Researcher: The target is a bacterial IS630 family transposase.

Target sequence: MVTAERERLTRPRRLRLLFQDEARFGRISELYRCWAPPGSRPACPQQLVREAVYVFAAVSPSDGRLVAAIEPKADTATMSRFLELTAHAFPDERLIMVLDGAGWHVAKALAVPDHLRLVRQPPYSPELNPVERLWLALRQQYFANRMFATLGAVTDQLKMATEELAANPGTVRSLTLFPWIELCVL

Starting binder: QDFDFDFYFTEESLEEFRKNLKKNRKPLKEHLKSFDPDLDDEELEKKVDAYLKFIADLLEIFIKALN

Predicted structure:
């Protein structure tokens, strides 16, 4: 039987750096306008604001592995399930997950798996988070010039898009391995 | 087989990385300008400083996690 000290000494020494974010996807205008330049106002009717889904994503830029989940809302319970999903995807590694800390910094209600540590990025620093490049790619490659009759159609497109990206880690790595992250990965 | 990069996060490798960060300030500036080409020089330098601090703090978390 492995003692606690032996388990600490024999734990996988491999660390995995993850970046996490979530994004809101609607039927038409919300999808286009989520990536509008600063100073542009979204032209969202009130009805469209209520018809959205959320995509949660965690990316490992070093090898392009992607974990994604599509959810009807972005609350603490949903985030806790997403962290568990992510931990399950990397069961033998110690995970350090960088995220925008405005809503998800360590709080009592958030269930964080034992081998996963959350790290807040600086405020107002989207350029540090490579998941922003995944959002851009999703919108440009799978949503550009498209209109969706239902929220179910948006969900189906997101499932297809995230599954296709997850099946292509070389593409995900290419999108997400920023020069400053590359300096950390040898 | 998993894609396993060797992260050389020892006290010595952290110190070498810190030296290289200072030498490689330019790539971080180029990255920032690729996201916002209109950043003025003062704002750019402030962001670079904040981001280098964050990267150093992140590497220290990595080192502690290895030990």
């Amino acid at each position: 039987m492995v003692t606690a000290e032996r388990e600490r000494l024999t734990r996988p020494r491999r660390l995995r750096l993850l970046f996490q974010d979530e994004a809101r996807f609607g039927r038409i205008s919300e999808l286009y306008r989520c990536w509008a330049p600063p100073g542009s106002r979204p032209a969202c009717p009130q009805q469209l604001v209520r018809e959205a889904v959320y995509v949660f994503a965690a990316v490992s830029p070093s090898d392009g592995r992607l974990v994604a989940a599509i959810e009807p809302k972005a609350d603490t319970a949903t985030m806790s399930r997403f962290l568990e999903l992510t931990a399950h995807a990397f069961p033998d590694e110690r995970l350090i997950m960088v995220l925008d800390g405005a809503g998800w910094h360590v709080a009592k209600a958030l269930a964080v798996p034992d081998h996963l540590r959350l790290v807040r990025q600086p405020p107002y620093s989207p350029e540090l988070n490579p998941v922003e490049r995944l959002w851009l790619a999703l919108r440009q490659q799978y949503f550009a010039n498209r209109m969706f009759a239902t929220l179910g159609a948006v969900t189906d497109q997101l499932k297809m898009a995230t599954e296709e990206l997850a099946a292509n880690p070389g593409t995900v790595r290419s999108l997400t391995l920023f020069p400053w992250i590359e300096l950390c990965v040898l | 087989q998993d894609f396993d990069f060797d992260f050389y996060f020892t006290e010595e490798s952290l110190e070498e990385f810190r030296k290289n960060l200072k030498k490689n300030r330019k790539p971080l500036k180029e990255h920032l300008k690729s996201f916002d080409p209109d950043l003025d020089d003062e704002e750019l330098e402030k962001k670079v400083d904040a981001y280098l601090k964050f990267i150093a703090d992140l590497l220290e978390i990595f080192i502690k996690a290895l030990n």

All the structures and outcomes we discuss are computational estimates, not measurements.

The first round changes the binder's first helix with F17->Y, L28->K and L32->M. F17 has no stable contact, L28 rests against the target's W180, and L32 against its E127. What happens?

Modeller: The design is predicted to bind far worse than the start, which remains our reference. No reliable complex emerges. A charged lysine may suit the W180 ring poorly, but any of the changes could be responsible.

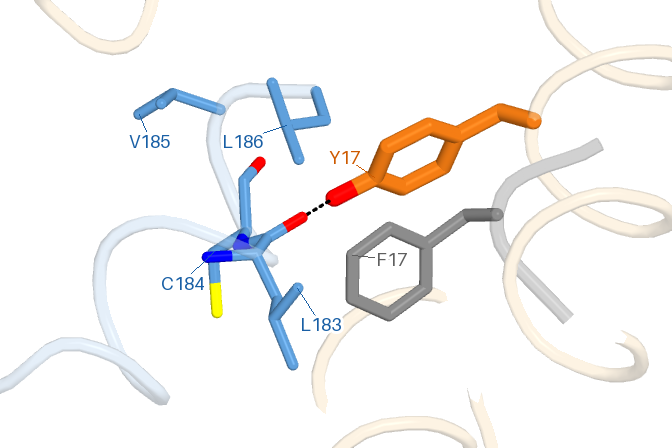
F17->Y near target L183, C184, V185 and L186, with the old side chain gray, the new one orange and the target blue. Each close-up shows one of several predicted models, with close polar atoms joined by dashes; only those that persist from model to model count as bonds in the text.

Researcher: Next come F9->A, Y51->H and F62->R. Loop residue F9 grazes target C184. In the second helix, Y51 touches target P122, S125 and L128 and hydrogen-bonds to E127, while F62 covers L15, L17 and I96.

Modeller: The combination underperforms in silico and is dropped. A9 contacts nothing consistently, H51 keeps the hydrogen bond but loses P122 and S125, and R62 reaches only L15. Reduced coverage and a charge on a nonpolar patch are both plausible causes.

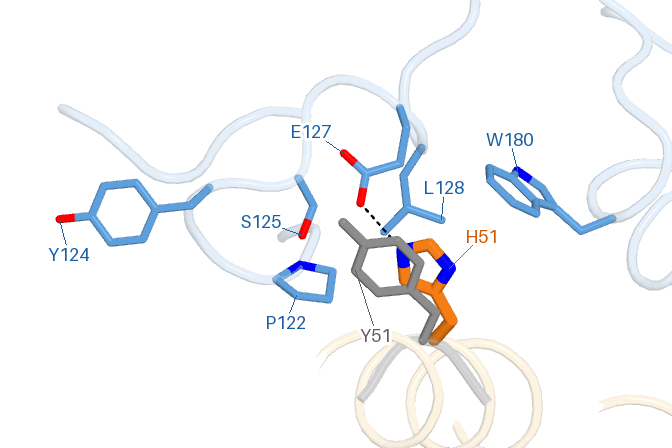
Y51->H with target P122, Y124, S125, E127, L128 and W180.

Researcher: What about F3->L with L66->A? F3, in the opening loop, lies against target S62 and D63. L66, at the second helix's end, touches R13 and L15, with a backbone hydrogen bond to R13.

Modeller: They are predicted to be harmless, with no gain, so the reference stands. L3 loses its partners and A66 only brushes L15 and R94, suggesting that the original contacts contribute little here.

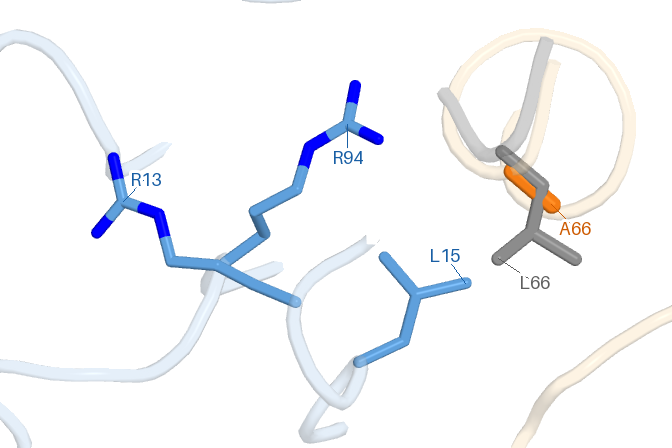
L66->A with target R13, L15 and R94.

Researcher: And L32->G with F35->L? Both first-helix residues touch target E127, and F35 also meets F178.

Modeller: This pair is computed to be unfavorable and is not kept. Its placement is too uncertain to read contacts from. Glycine tends to destabilize helices, which could matter, though the leucine may share the blame.

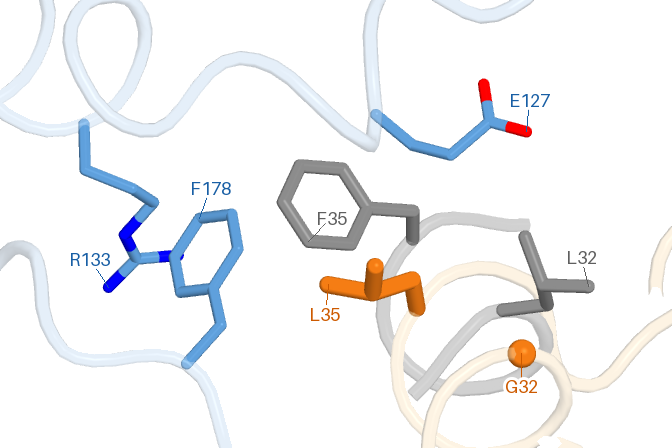
F35->L and L32->G with target E127, R133 and F178.

Researcher: Suppose F35->E alone replaces that ring beside E127 and F178.

Modeller: It outperforms the start in silico and becomes the reference. E35 gives up F178, stays against E127 and forms a salt bridge with target R133. That charge pairing probably helps, although contacts also change elsewhere: binder N24 now meets W180, for example, while binder D4 loses its salt bridge to R14.

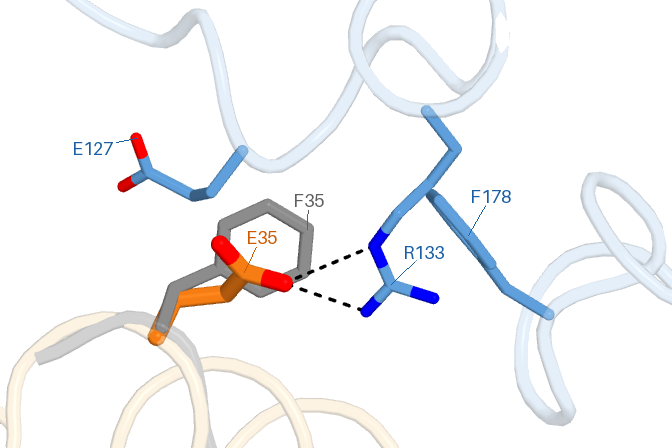
F35->E with target E127, R133 and F178.

Researcher: Now F62->Y. In this reference, F62 leans on target I96.

Modeller: Predicted binding is far worse, so phenylalanine stays. Y62 touches L15, R94 and I96, but the binder repositions and its I61 loses I96 and V119. The added hydroxyl may be hard to accommodate on this largely nonpolar strand surface.

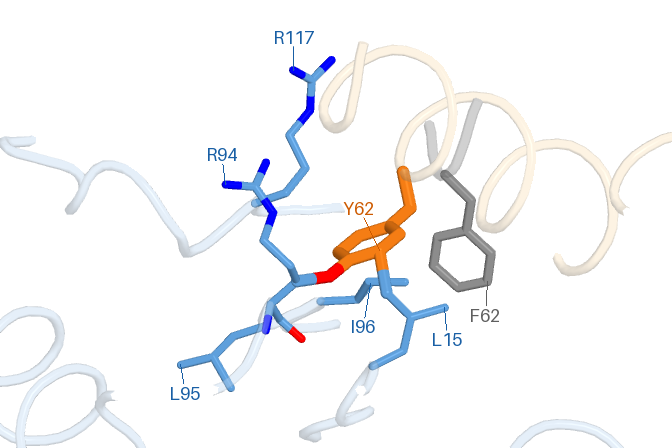
F62->Y with target L15, R94, L95, I96 and R117, the old binder overlaid on the new pose.

Researcher: How does F54->M fare? This second-helix ring sits against target V98, Q121 and P122.

Modeller: It is predicted to be very harmful and is discarded. The binder has no dependable placement. Methionine is still hydrophobic, so I infer that the site needs a broad, rigid ring as well as nonpolar character.

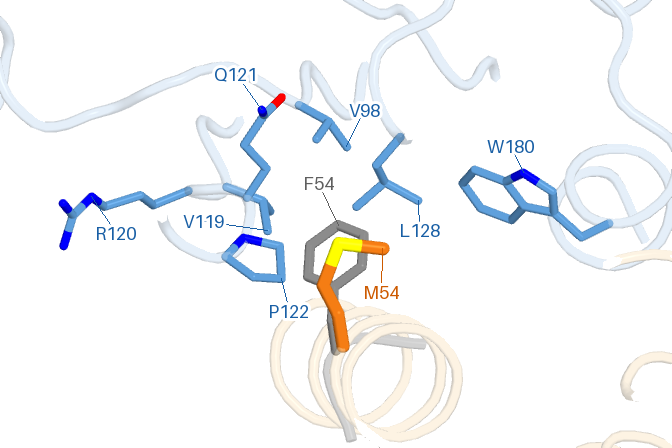
F54->M with target V98, V119, R120, Q121, P122, L128 and W180.

Researcher: Then A50->D and F62->N, both in the second helix. A50 just reaches target P122, and F62 contacts I96.

Modeller: The design underperforms badly in silico, without a trustworthy complex, and the reference holds. Both changes bring polar groups toward nonpolar residues, where shedding water is likely to be costly. Their effects can't be separated.

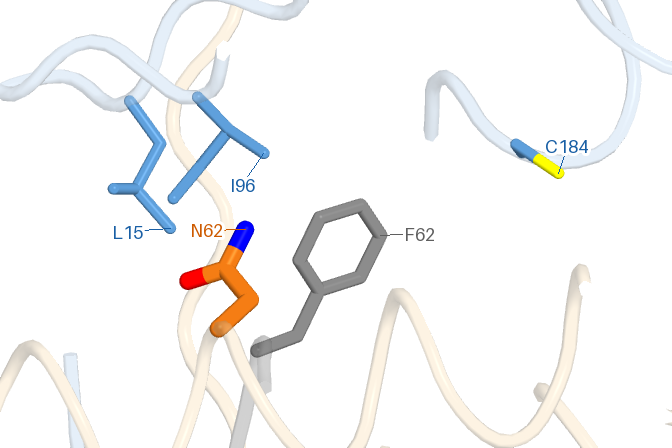
F62->N with target L15, I96 and C184.

Researcher: What of F3->I? By now this loop residue has no lasting target contact.

Modeller: The computed effect is neutral, and F3 stays. Isoleucine finds no partner either, consistent with this position lying outside the interface.

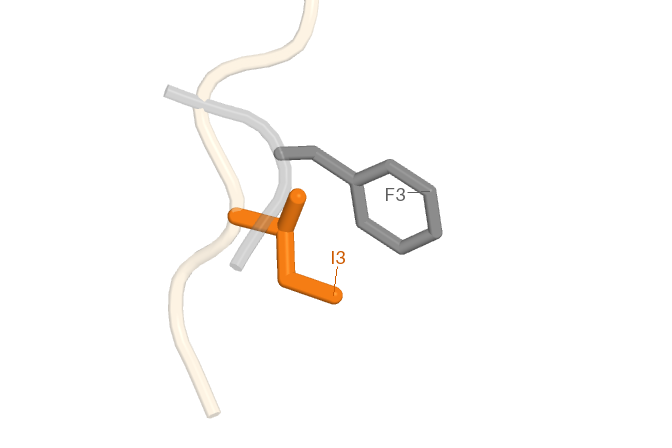
F3->I, with the old binder overlaid on the new pose and no target residue close enough to draw.

Researcher: The next round combines K47->R, F54->W and N67->Q. K47, in the second helix, forms a salt bridge with target E127. F54 touches V98, Q121 and P122, and the terminal N67 has no regular partner.

Modeller: This design is predicted to bind better and takes over as the reference. R47 preserves the salt bridge, and Q67 remains free. W54 keeps the old contacts, adds L128 and W180, and hydrogen-bonds to the backbone of R120. A larger ring with an NH donor makes it the likeliest contributor, although it isn't tested alone.

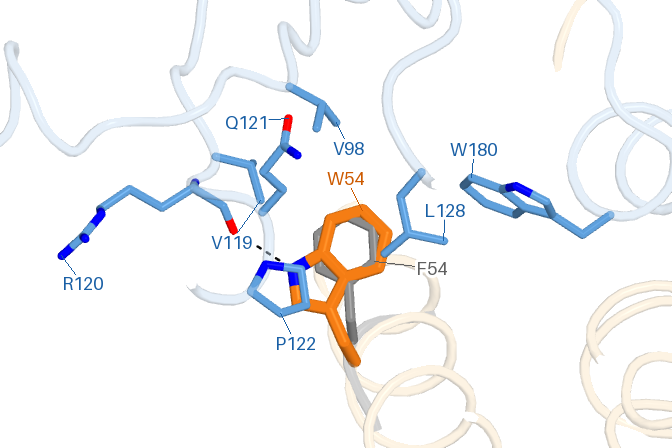
F54->W with target V98, V119, R120, Q121, P122, L128 and W180.

Researcher: How about F7->A and L58->F? Loop residue F7 skims target S62, while L58, midway along the second helix, rests on V119.

Modeller: They are computed to be strongly unfavorable, and neither is retained. A7 makes no consistent contact, whereas F58 touches L17, V98 and V119. Those extra contacts don't explain the decline. The ring might crowd the interface, or F7 might support the binder's own fold.

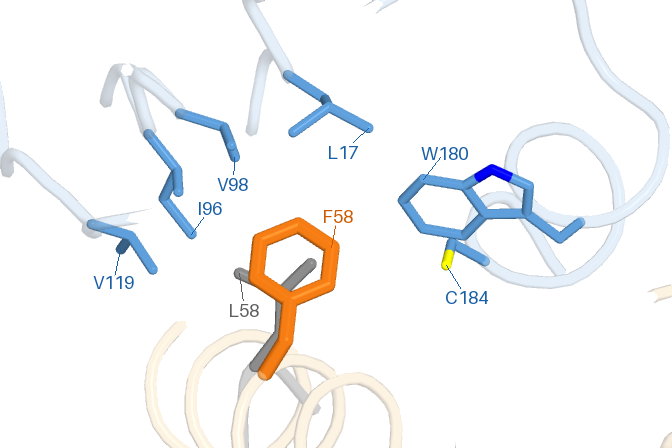
L58->F with target L17, I96, V98, V119, W180 and C184.

Researcher: Take Y51->F by itself. The tyrosine contacts target P122, S125, E127 and L128, and hydrogen-bonds to E127.

Modeller: Removing the hydroxyl is predicted to be harmful, so Y51 stays. F51 retains P122, S125 and L128 but loses E127 entirely. The binder also moves, and its W54 leaves L128. The hydrogen bond probably helps hold the helix in position.

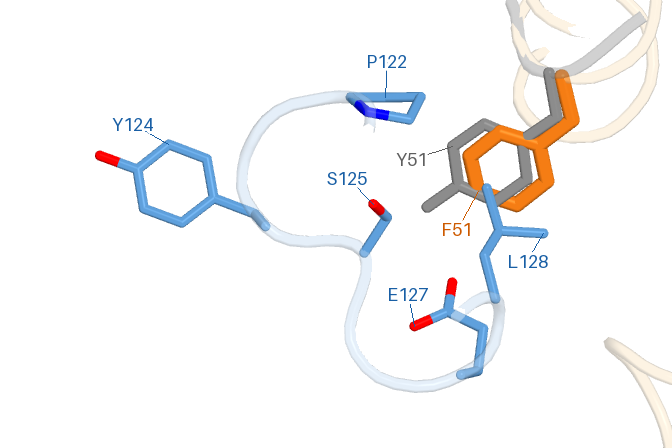
Y51->F with target P122, Y124, S125, E127 and L128.

Researcher: And L28->V with L66->A? L28 lies against target W180, and L66 against L15.

Modeller: The pair underperforms in silico, leaving the reference intact. V28 scarcely reaches W180, and A66 only grazes L15 and R94. Since L66->A was tolerated in an earlier combination, I suspect the valine, which is shorter and less suited to a helix.

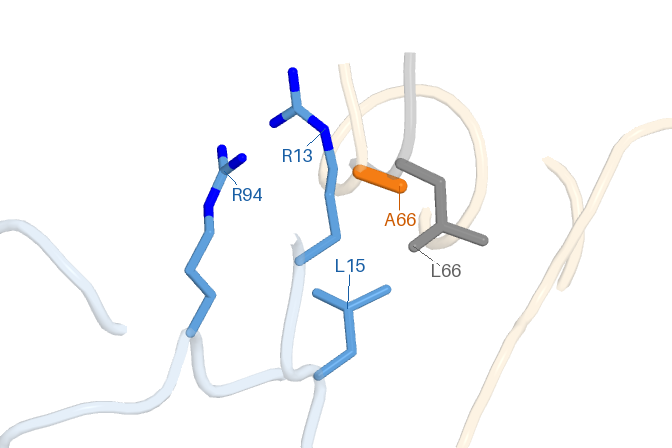
L66->A with target R13, L15 and R94.

Researcher: Next are F9->A and L28->M. F9 currently touches target L17 and C184, while L28 meets W180.

Modeller: Together they are predicted to be helpful, giving a new reference. A9 drops its contacts, but M28 reaches both W180 and L128. Binder P27 also settles against W180, and N24 hydrogen-bonds to that residue's backbone, although W54 loses L128. A long, flexible, nonpolar side chain may seat the first helix better, but removing F9 could also contribute.

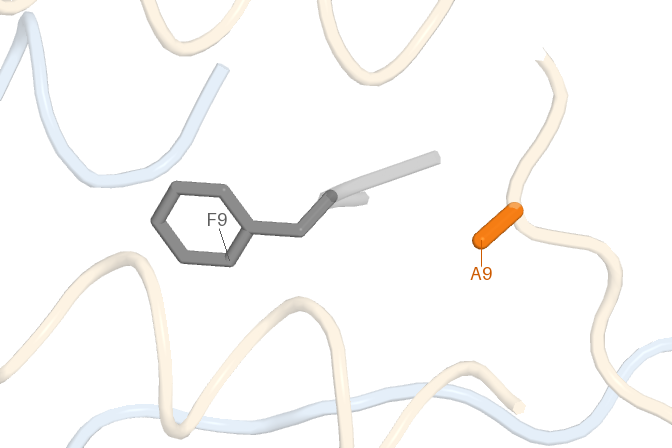
F9->A, with the old binder overlaid on the new pose and no target residue close enough to draw.

Researcher: What happens with D4->K and Y51->N? Loop residue D4 has no stable partner. Y51 still spans target P122, S125, E127 and L128, hydrogen-bonding to E127.

Modeller: The result is computed to be unfavorable, and both are set aside. K4 engages nothing. N51 keeps the hydrogen bond and L128 but loses P122 and S125, as histidine did. Alongside the phenylalanine result, this suggests that the position needs both tyrosine's reach and its hydroxyl, though the charge reversal could play a part.

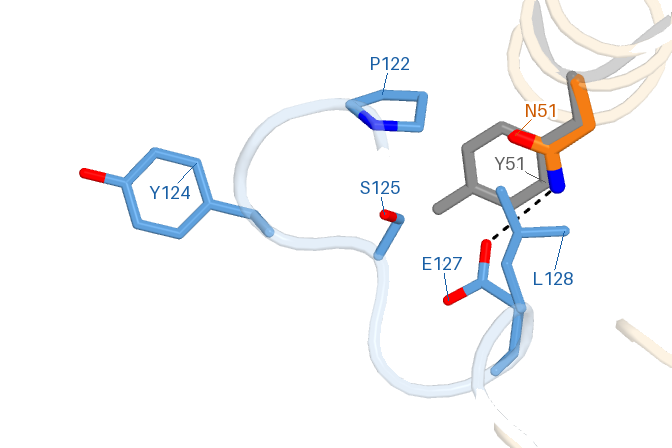
Y51->N with target P122, Y124, S125, E127 and L128.

Researcher: F3->I comes up again on this reference, with F3 still lacking a persistent contact.

Modeller: It is again predicted to be harmless but no help, and is not adopted. I3 likewise leaves the target alone.

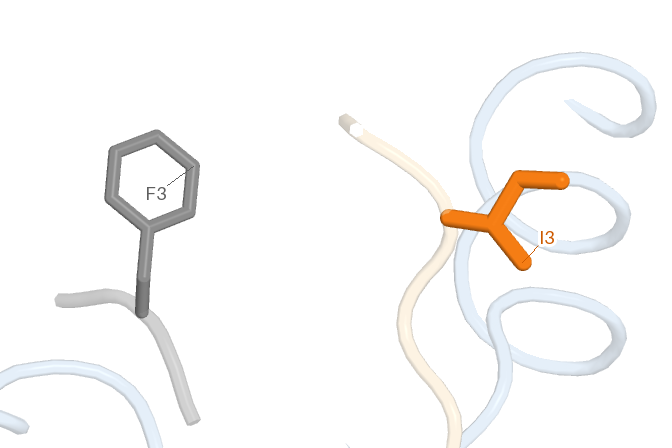
F3->I, the old binder superimposed on the new pose, with no target residue near enough to show.

Researcher: Consider E35->H with F62->A. E35 touches target E127 and pairs with R133, while F62 covers L15, L17 and I96.

Modeller: Predicted binding is about the same, so the reference is unchanged. H35 keeps E127 without the salt bridge, A62 only brushes L15 and I96, and binder I61 loses I96. The contacts don't explain this tolerance. Unless the changes offset each other, neither the bridge nor the ring is essential here, and the earlier trouble at position 62 may reflect added polarity more than lost bulk.

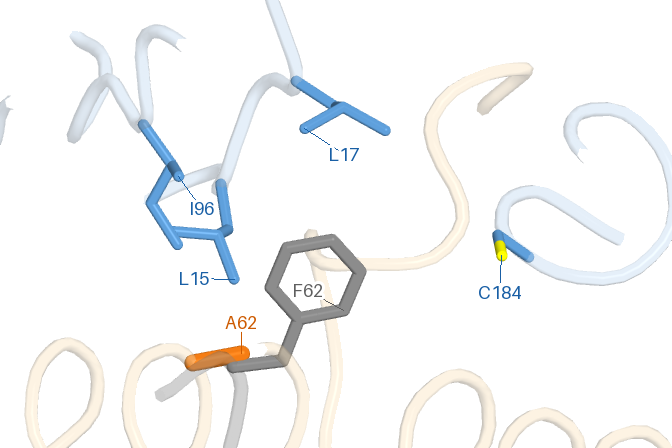
F62->A with target L15, L17, I96 and C184.

Researcher: And D36->Y? D36 sits in the loop between the helices, without a regular target contact.

Modeller: It is computed to be neutral, so D36 stays. Y36 touches and hydrogen-bonds to target E127, and binder D6 gains a salt bridge with R14. E127 already has binder partners, so another may add little.

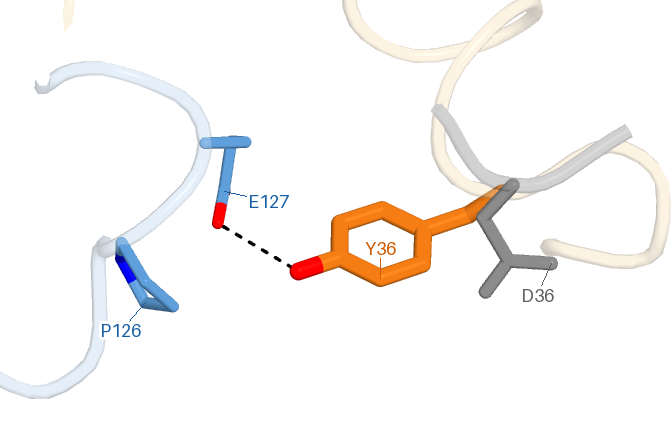
D36->Y with target P126 and E127.

Researcher: Which design is best overall?

Modeller: The current reference, carrying F9->A, L28->M, F35->E, K47->R, F54->W and N67->Q. It is predicted to bind far better than the start, with a confidently modelled interface.

Final binder: QDFDFDFYATEESLEEFRKNLKKNRKPMKEHLKSEDPDLDDEELEKRVDAYLKWIADLLEIFIKALQ

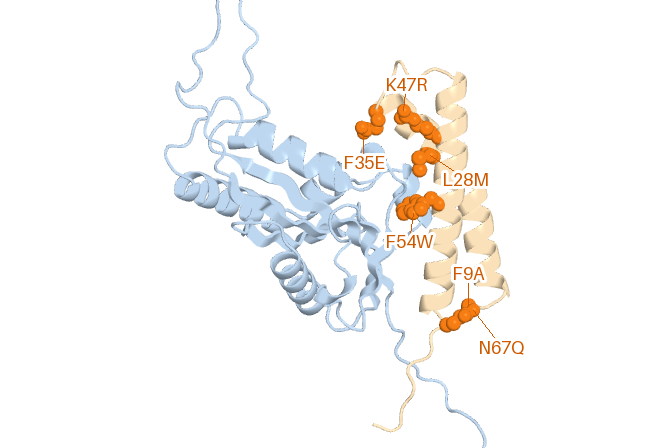
The final complex, with the target pale blue, the binder pale orange and side chains differing from the start as orange spheres.

Researcher: What does this target want from a binder?

Modeller: The predictions favor two helices that combine nonpolar coverage with well-placed polar bonds. On the second helix, binder position 54 suits a large aromatic, with tryptophan covering target V98, P122 and W180 and bonding to the R120 backbone. Position 51 favors tyrosine, which lies against P122 and L128 while bonding to E127. A positive residue at 47 also pairs with E127, and binder I61 and F62 cover the nonpolar strands around target I96.

On the first helix, the best design has a long hydrophobic residue at 28, joining binder N24, P27 and H31 around target W180. Glutamate at 35 is favored over phenylalanine and pairs with R133, though it may be replaceable.

The predictions argue against replacing Y51, losing the ring at 54, or putting polar groups at 62. Less certainly, because they came with other changes, they disfavor lysine or valine at 28, glycine at 32, aspartate at 50 and phenylalanine at 58. Changes at 3 and 36 make little computed difference, and extra contacts alone do not guarantee better predicted binding.